Mutating an antibody Fv against a COX assembly mitochondrial protein

The target, a COX assembly mitochondrial protein from Zingiberales: MGIEEGGGGASVAIPSGCGSLHRALLECHRRAGDPRQRSVLCRHLNRSLAECVVAECCPEESEAVRSLCSSAGTALKRSQCQRAQLALSVCLSSHQLPDS

The starting antibody: VH: EVQLLESGGGLVQPGGSLRLSCAASGIVIVIYVVDYWVRQAPGKGLEWIGSINEFFPDSTYYADSAKGRFTISRDNSKNTLYLQMNSLRAEDTAVYYCARHELTVGGEIFLWGQGTLVTVSS VL: DIQMTQSPSSLSASVGDRVTITCQASESVTGFNLAWYQQKPGKAPKLLIYRASTLESGVPSRFSGSGSGTDFTLTISSLQPEDFATYYCQQGPNSPSGWYTFGGGTKVEIK

Predicted complex (target, then binder):
């Protein structure tokens, strides 16, 4: 059972489609010598894993953010992007384990 | 374990500028991150100043009290958050905290630095 | 912008008392919603409760949070001497124009 939490709280399963990125990130953490090195050296793997999890857990919300937040724009476009980001945040929160 | 450490506070005259830094160390498997600045004037409550959202794509947001004078930025190669403060006024005197709100695979994490004092006086 | 109205602004209580602090939001709180912090003089805020009712690791079980929508409550079931502090609620993220808002704080003094 290879899934680990980073802090206090309930266990969370990584979506199966993201497993290889998860393992790569864990290996990067293991090879990095201290917390500062992890935050720099493993950042791109963490970003890739986060994008994978977001797309698997909240595909519609993820797509809305990608399409509405793709460029700088008018005040209306910016407002639509921000609403999409909030909707994605709500969806991601609903995928947390109920027991912490 | 992730920790936040602010630096750059001090005494500055009205109209002056100051840059605060917030170095983060450690990382969890993080899905969603908002880095933000909060200030607290002597004897007063907490006031959110602004945020940088590392959600895709990254975006910055500011409280009305900070717009036009303060700029939030981030250097990802150093995992460091900055607050550039210009045109400082006496009412900007406060302890400035950096804070981080993370959504991780294991839950939510809320982190705070120790604070750095900024004093704006003649 | 969501305003958070926190009450009372201060209170005095004895060790062992049940203390209740409330926050009311000007509109419904969603997303990463509602947190409660304890702050002692000269220290950074310390997280007690997040997602309205989830107790942070290492926080004593005498602290609890409840509520949803616009009305939220922090309860200390049996006040201890170390609970002298100021308490803040925080909501966020909430809207495109402002991500976080704090209540005005509640100072708890031990009689």
């Amino acid at each position: 059972m290879g899934i680990e939490e980073g802090g206090g709280g309930a266990s969370v399963a990584i979506p199966s489609g993201c497993g290889s990125l998860h393992r790569a990130l864990l290996e990067c953490h293991r090879r990095a010598g201290d917390p500062r090195q992890r935050s720099v050296l493993c950042r791109h793997l963490n970003r890739s894993l986060a994008e994978c999890v977001v797309a698997e857990c909240c595909p519609e919300e993820s797509e809305a953010v990608r399409s509405l937040c793709s460029s700088a724009g008018t005040a209306l476009k910016r407002s639509q992007c921000q609403r999409a980001q909030l909707a994605l945040s709500v969806c991601l929160s609903s995928h947390q384990l109920p027991d912490s | 374990e992730v920790q936040l450490l602010e630096s750059g506070g001090g005494l500055v005259q009205p109209g002056g500028s100051l840059r605060l830094s917030c170095a983060a160390s450690g990382i969890v498997i993080v899905i969603y991150v908002v880095d933000y600045w909060v200030r607290q004037a002597p004897g007063k409550g907490l006031e959110w100043i602004g945020s940088i959202n590392e959600f895709f794509p990254d975006s910055t947001y500011y409280a009305d009290s900070a717009k036009g004078r303060f700029t939030i930025s981030r250097d990802n190669s150093k995992n460091t958050l900055y607050l550039q403060m210009n045109s400082l006024r006496a009412e900007d005197t406060a302890v400035y905290y950096c804070a981080r709100h993370e959504l991780t695979v294991g839950g939510e994490i809320f982190l705070w630095g120790q604070g750095t004092l900024v004093t704006v006086s003649s | 912008d969501i305003q958070m109205t926190q009450s009372p602004s201060s209170l005095s209580a004895s060790v062992g008392d049940r203390v209740t602090i409330t926050c009311q939001a000007s509109e419904s709180v969603t997303g990463f919603n509602l947190a409660w912090y304890q702050q002692k003089p000269g220290k950074a805020p310390k997280l007690l409760i997040y997602r309205a009712s989830t107790l942070e690791s290492g926080v004593p079980s005498r602290f609890s949070g409840s509520g949803s929508g616009t009305d939220f409550t922090l309860t200390i079931s049996s006040l201890q001497p170390e609970d002298f502090a100021t308490y803040y609620c925080q909501q966020g993220p909430n809207s495109p124009s402002g991500w976080y808002t704090f209540g005005g704080g509640t100072k708890v003094e031990i009689k």

Numbering is sequential along each chain. Antibody residues are marked heavy or light, and all others belong to the target.

The site is mostly helical. At the start, heavy CDR-H1 lies along Arg38, Asn46, Leu49, Val54 and Leu92, heavy Glu54 forms a salt bridge with Arg43, and light Phe32 rests against Ser89. All structures and outcomes here are computed estimates, and none has been measured. Each variant is made from the best design so far, called the template, and compared with it.

Heavy Phe55 has no steady contact, heavy Leu103 rests on Leu92, and light Arg51 grazes Ser93. How would you rate mutating heavy phenylalanine 55 to isoleucine, heavy leucine 103 to serine and light arginine 51 to glutamine?

Result: Harmful, the prediction says. The variant cannot be placed reliably on the target, so contacts offer no explanation.

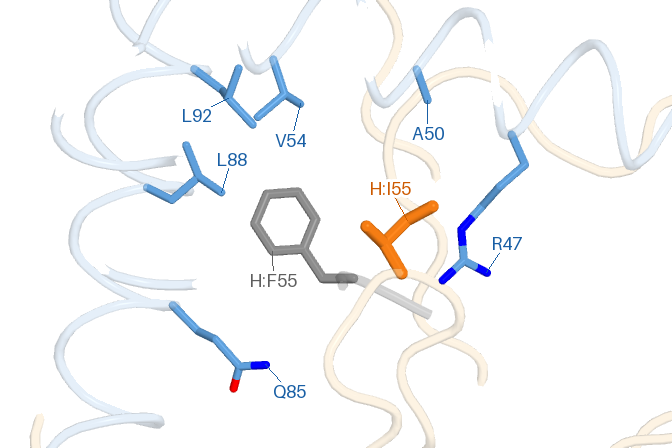
Heavy phenylalanine 55 to isoleucine, laid onto the earlier pose, with the old side chain gray, the new one orange, and target residues including Val54 and Leu88 blue. The close-ups each come from a single predicted structure, whose polar contacts are dashed; only those that persist from model to model count as bonds in the text.

Heavy Phe56 brushes Val65, while light Tyr50, in the framework, has no regular partner. Does mutating heavy phenylalanine 56 to methionine and light tyrosine 50 to valine disrupt association?

Result: Yes, predicted association is disrupted. Two aromatic rings are gone, but the pose is too uncertain to show which matters.

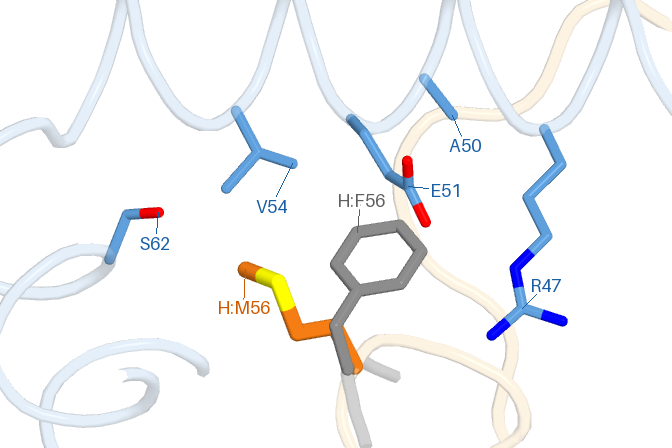
Heavy phenylalanine 56 to methionine, with target Arg47, Glu51 and Val54.

Return to the unengaged heavy Phe55, and to light Arg51 beside Ser93. Is complex formation favoured by mutating heavy phenylalanine 55 to tyrosine and light arginine 51 to asparagine?

Result: Disfavoured in the model, with no dependable structure to say why. The starting design remains the template.

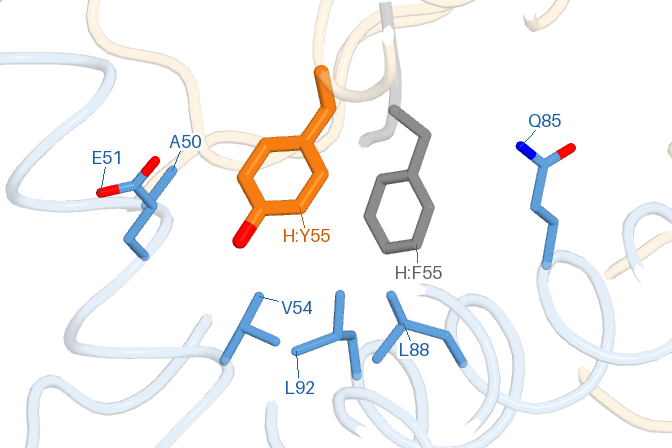
Heavy phenylalanine 55 to tyrosine, with target Glu51, Val54 and Leu88.

Heavy Asn53, in CDR-H2, makes no lasting contact. Would mutating heavy asparagine 53 to phenylalanine give better or worse binding?

Result: Better predicted binding, and this becomes the template. The ring lies against Gln85, probably filling space that asparagine leaves open. The pose shifts: heavy Ser59 gains a hydrogen bond to Gln85 and heavy Tyr32 meets Ser89 and Leu92, while heavy Glu54 loses its salt bridge and heavy Ile27 leaves Arg38 and Asn46.

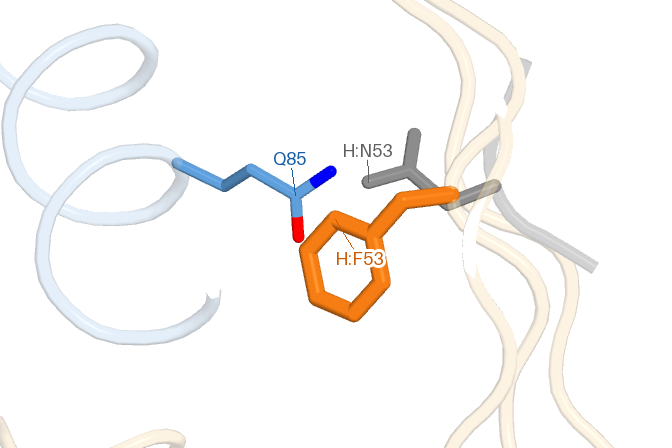
Heavy asparagine 53 to phenylalanine, with target Gln85.

Heavy Phe53 now sits against Gln85, and heavy Phe56 against Glu51. Does mutating heavy phenylalanine 53 to serine and heavy phenylalanine 56 to isoleucine compromise recognition?

Result: Yes, predicted recognition suffers. No trustworthy pose emerges, though losing either ring's broad surface is a plausible cause.

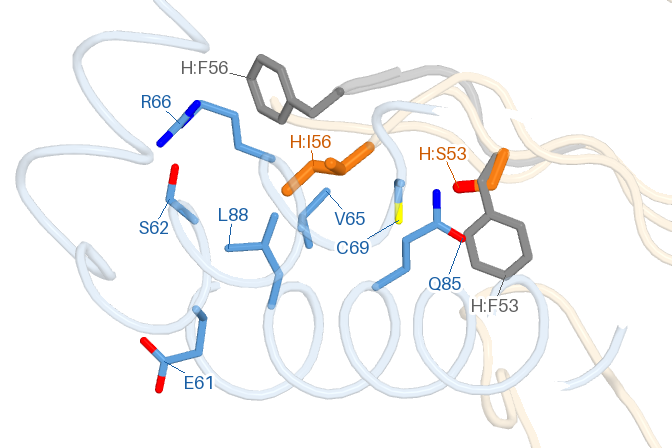
Heavy phenylalanine 53 to serine and heavy phenylalanine 56 to isoleucine, laid onto the earlier pose, with target Val65 and Gln85.

Heavy Val30 hydrogen-bonds through its backbone to Asn46, heavy Gly106 skims Ala10, and light Pro93 skims Leu86. Does mutating heavy valine 30 to glycine, heavy glycine 106 to serine and light proline 93 to phenylalanine leave binding intact?

Result: No, predicted binding is severely impaired. The placement is unresolved, and this variant alone cannot apportion the blame.

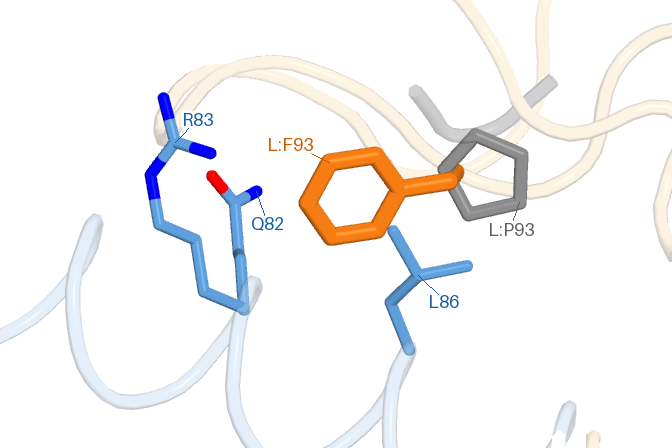
Light proline 93 to phenylalanine, with target Gln82, Arg83 and Leu86.

Heavy Ile31 nestles among Ala50, Val53 and Leu92, and heavy Phe53 covers Gln85. How would you rate mutating heavy isoleucine 31 to glycine and heavy phenylalanine 53 to tyrosine?

Result: Very harmful, by prediction, with no convincing pose. Stripping a side chain from a hydrophobic patch is a likely cause, although the tyrosine may contribute.

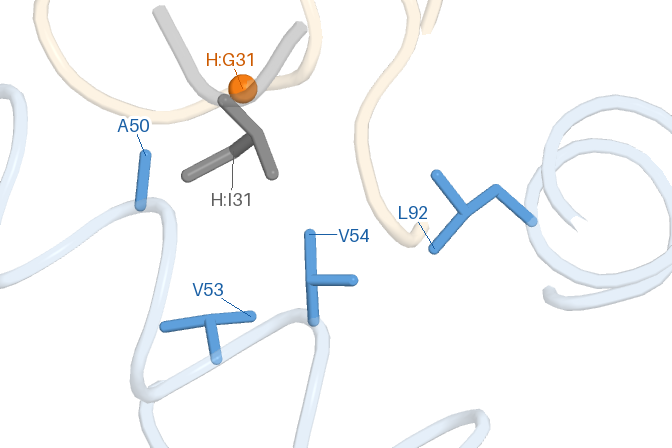
Heavy isoleucine 31 to glycine, with target Ala50, Val53 and Leu92.

Recall the backbone bond from heavy Val30 to Asn46. Does mutating heavy valine 30 to glycine, on its own, disrupt association?

Result: Yes, predicted association falls sharply, and the model settles on no pose. Glycine retains the bonding backbone atoms, so valine probably helps by restricting the loop's shape. This mutation could by itself account for the earlier loss in combination.

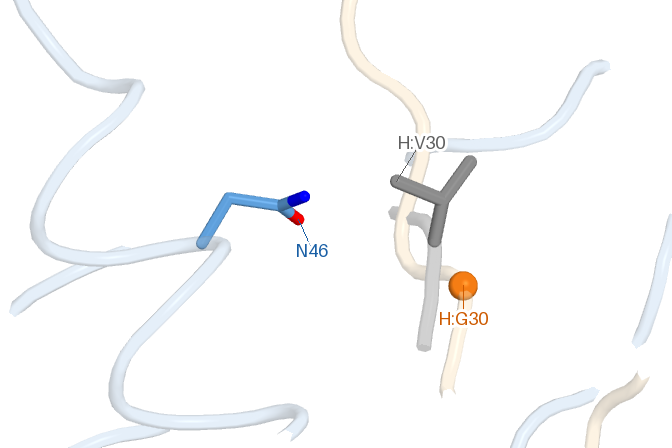
Heavy valine 30 to glycine, with target Asn46.

In CDR-H1, heavy Tyr32 leans on Ser89 and Leu92, while heavy Val34 has no steady contact. Is complex formation favoured by mutating heavy tyrosine 32 to isoleucine and heavy valine 34 to isoleucine?

Result: Strongly favoured in the model, and both mutations enter the template. Heavy Ile32 fits against Val54, Leu88 and Leu92, a nonpolar patch that plausibly suits an aliphatic side chain. As the pose shifts, heavy Ile27 regains Arg38, heavy Val105 trades Ile14 for Cys57, and heavy Leu103 leaves Leu92. Heavy Ile34 remains unengaged but may help indirectly.

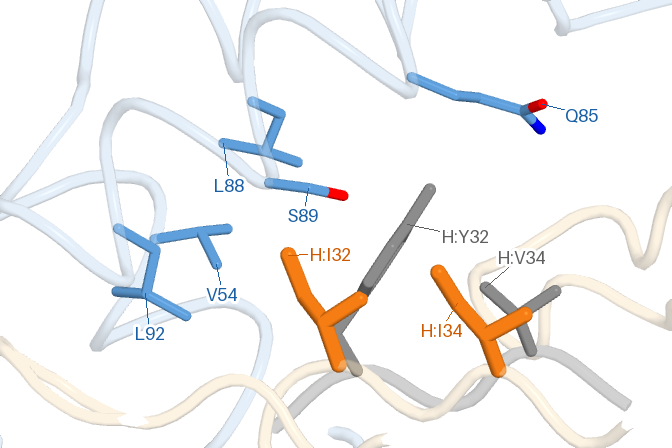
Heavy tyrosine 32 and heavy valine 34 to isoleucine, with target Val54, Leu88 and Leu92.

Light Phe32 now lacks a stable partner, and light Arg51 hydrogen-bonds to the backbone of Ser93. Would mutating light phenylalanine 32 to leucine and light arginine 51 to leucine give better or worse binding?

Result: Neither; predicted binding is about the same, and the template stays. Light Leu51 only grazes Ser93 and Gln96. New backbone hydrogen bonds from heavy Thr104 and heavy Gly107 to Gln96 may offset the lost bond.

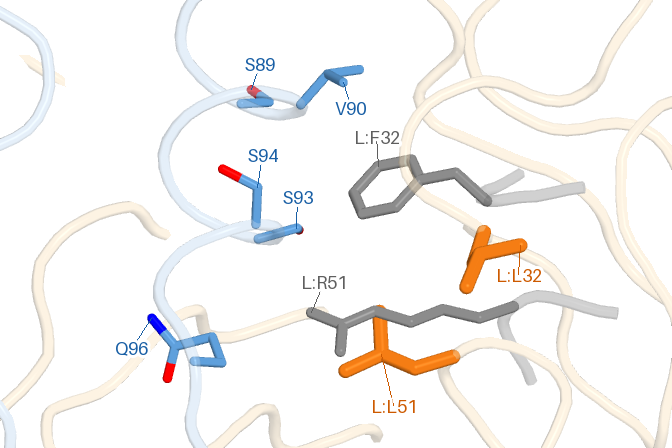
Light phenylalanine 32 and light arginine 51 to leucine, with target Val90, Ser93 and Gln96.

Heavy Phe55 now contacts Glu51, Val54 and Leu88, heavy Leu103 meets Ser89, and heavy Thr104 brushes Leu92 and Ser93. Does mutating heavy phenylalanine 55 to serine, heavy leucine 103 to glycine and heavy threonine 104 to valine compromise recognition?

Result: Yes, predicted recognition is badly compromised. Heavy Ser55 hydrogen-bonds to Gln85 and heavy Val104 finds Val12, but heavy Gly103 holds nothing. The gains apparently cannot replace the packing of two large hydrophobic side chains.

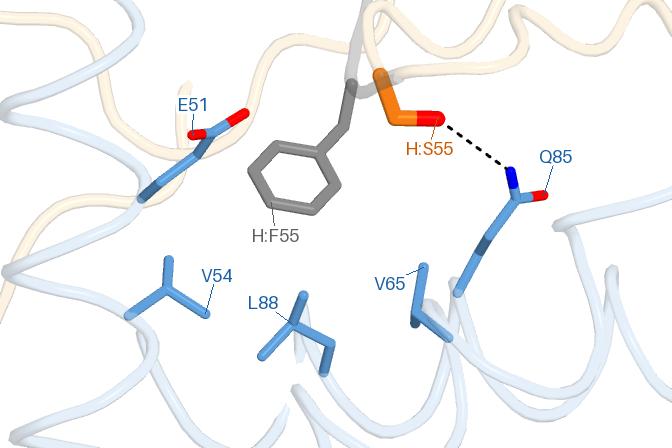
Heavy phenylalanine 55 to serine, with target Val54, Gln85 and Leu88.

Heavy Phe53 covers Gln85, heavy Ser59 hydrogen-bonds to it, and heavy Pro57 touches Cys69. Does mutating heavy phenylalanine 53 to threonine, heavy proline 57 to phenylalanine and heavy serine 59 to asparagine leave binding intact?

Result: No, predicted binding is much weaker. Heavy Phe57 reaches Cys69 and Ser70, and heavy Glu54 gains a salt bridge to Arg47, but heavy Thr53 and heavy Asn59 scarcely reach Gln85. The looser hold there probably contributes.

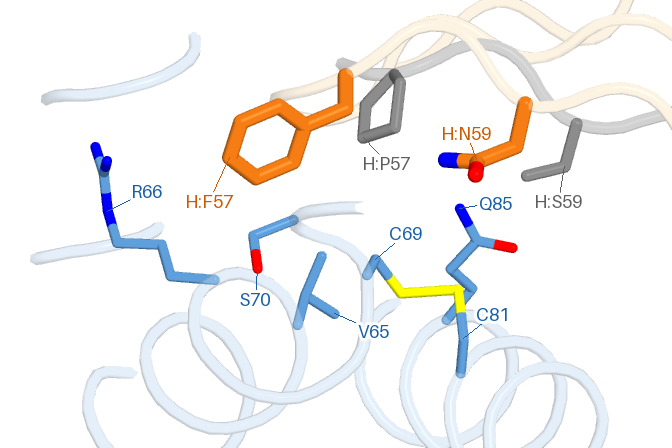
Heavy proline 57 to phenylalanine and heavy serine 59 to asparagine, with target Cys69, Ser70 and Gln85.

Consider just the ring on Gln85. How would you rate mutating heavy phenylalanine 53 to isoleucine?

Result: Harmful, according to the model. Heavy Ile53 merely brushes Ser89, and its neighbours rearrange: heavy Phe56 moves from Arg47 to Gln85, heavy Phe55 loses Leu88, and heavy Pro57 loses Cys69. The position seems to need the ring's shape as well as its hydrophobicity.

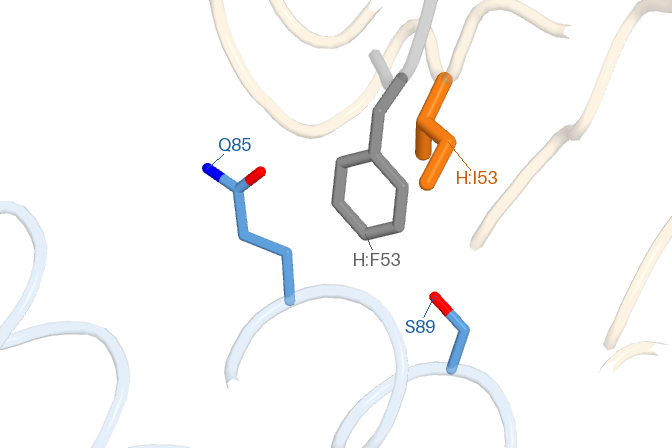
Heavy phenylalanine 53 to isoleucine, with target Gln85 and Ser89.

Heavy Val28 lightly contacts Gly7, Gly8, His29 and Asn46, light Asn33 grazes Val90, and light Asn94 grazes Leu86. Does mutating heavy valine 28 to threonine, light asparagine 33 to phenylalanine and light asparagine 94 to serine disrupt association?

Result: No, predicted association is promoted, and all three join the template. Light Phe33 spreads over Leu86, Ser89 and Val90, the backbone of light Ser94 hydrogen-bonds to Gln82, and light Arg51 gains a bond to target Ser94. Heavy Thr28 stays peripheral. Covering more hydrophobic surface plausibly helps, though no single mutation can be credited.

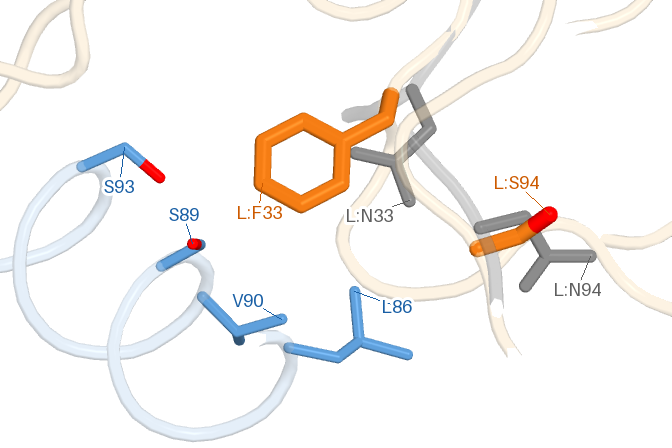
Light asparagine 33 to phenylalanine and light asparagine 94 to serine, with target Leu86, Ser89 and Val90.

Heavy Phe53 lies on Gln85, and heavy Gly106, in CDR-H3, now bonds backbone to backbone with Leu92 and His95. Is complex formation favoured by mutating heavy phenylalanine 53 to tyrosine and heavy glycine 106 to asparagine?

Result: Strongly disfavoured in the prediction. Heavy Tyr53 keeps the packing and adds hydrogen bonds to Gln85 and Ser89, but heavy Asn106 disengages, and heavy Val105 loses Cys57, His95 and Leu97. This close approach may require glycine, although the two mutations are not separated.

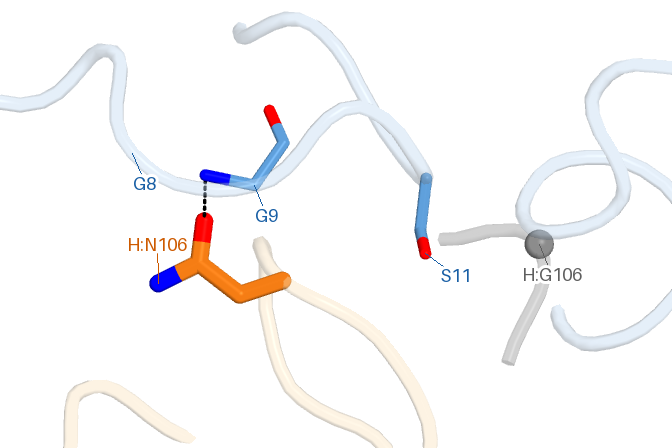
Heavy glycine 106 to asparagine, the old antibody laid onto the new pose, with target Gly8, Gly9 and Ser11.

Heavy Ile27 rests against His29 and Arg38, heavy Ile29 against Leu25, and light Thr30 against Leu86. Would mutating heavy isoleucine 27 to leucine, heavy isoleucine 29 to tyrosine and light threonine 30 to tryptophan give better or worse binding?

Result: Far worse predicted binding. Heavy Leu27 keeps only a faint touch on His29, yet heavy Tyr29 adds Val12 and His22, and light Trp30 adds Arg83 and Ala87. The contacts do not readily explain so large a loss.

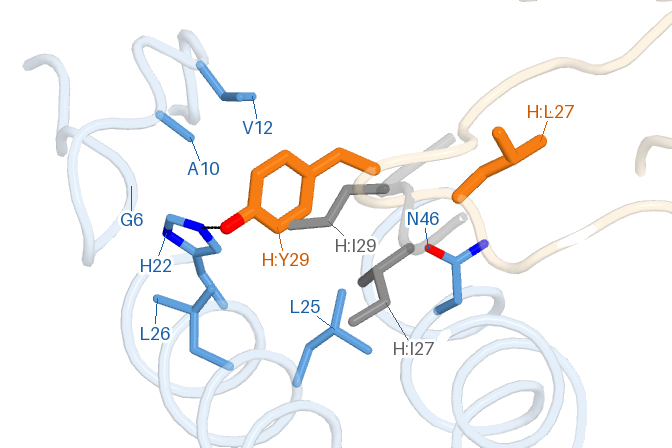
Heavy isoleucine 27 to leucine and heavy isoleucine 29 to tyrosine, with target Val12, His22 and Leu25.

Light Pro93, in CDR-L3, only just reaches Leu86. Does mutating light proline 93 to leucine compromise recognition?

Result: Yes, predicted recognition is compromised. Leucine makes fuller contact with Leu86, but the pose shifts and heavy Val105 loses Cys57, His95 and Leu97. The local gain seems to come at the expense of CDR-H3.

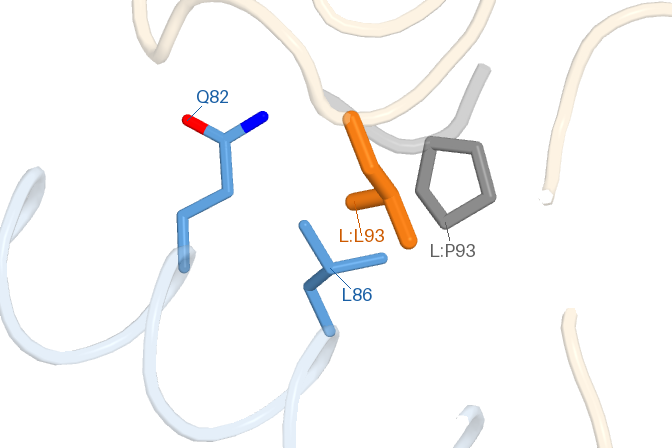
Light proline 93 to leucine, the old antibody laid onto the new pose, with target Gln82 and Leu86.

The best design overall carries the new residues heavy Thr28, Ile32, Ile34 and Phe53, and light Phe33 and Ser94. Its interface is modelled with confidence, and it is predicted to bind far better than the start.

Its sequence: VH: EVQLLESGGGLVQPGGSLRLSCAASGITIVIIVIDYWVRQAPGKGLEWIGSIFEFFPDSTYYADSAKGRFTISRDNSKNTLYLQMNSLRAEDTAVYYCARHELTVGGEIFLWGQGTLVTVSS VL: DIQMTQSPSSLSASVGDRVTITCQASESVTGFFLAWYQQKPGKAPKLLIYRASTLESGVPSRFSGSGSGTDFTLTISSLQPEDFATYYCQQGPSSPSGWYTFGGGTKVEIK

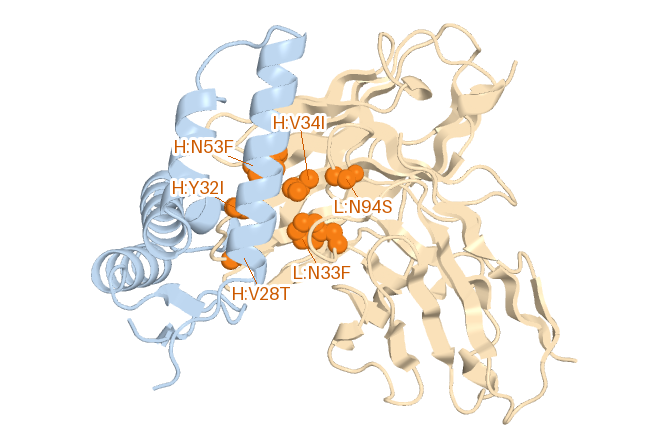
The final complex, with the target pale blue, the antibody pale orange and the mutated side chains as orange spheres.

What, then, does this target want? The predictions favour hydrophobic cover for Ala50, Val53, Val54, Leu88 and Leu92, supplied by aliphatic heavy Ile31 and heavy Ile32 and aromatic heavy Phe55. At Gln85 they favour a flat ring, heavy Phe53, with hydrogen bonds from heavy Ser59 and heavy Tyr61. Light Phe33 extends the cover to Leu86 and Val90. In CDR-H3, heavy Val105 contacts Cys57, His95 and Leu97, while heavy Gly106 and heavy Gly107 bond to the target's backbone.

The clearest things to avoid, each tested alone, are glycine at heavy 30, isoleucine at heavy 53 and leucine at light 93. Combined mutations also caution against shrinking heavy Ile31 or heavy Phe55, or enlarging heavy Gly106. In these predictions, extra hydrogen bonds and bigger side chains do not pay when they cost the central packing or displace CDR-H3.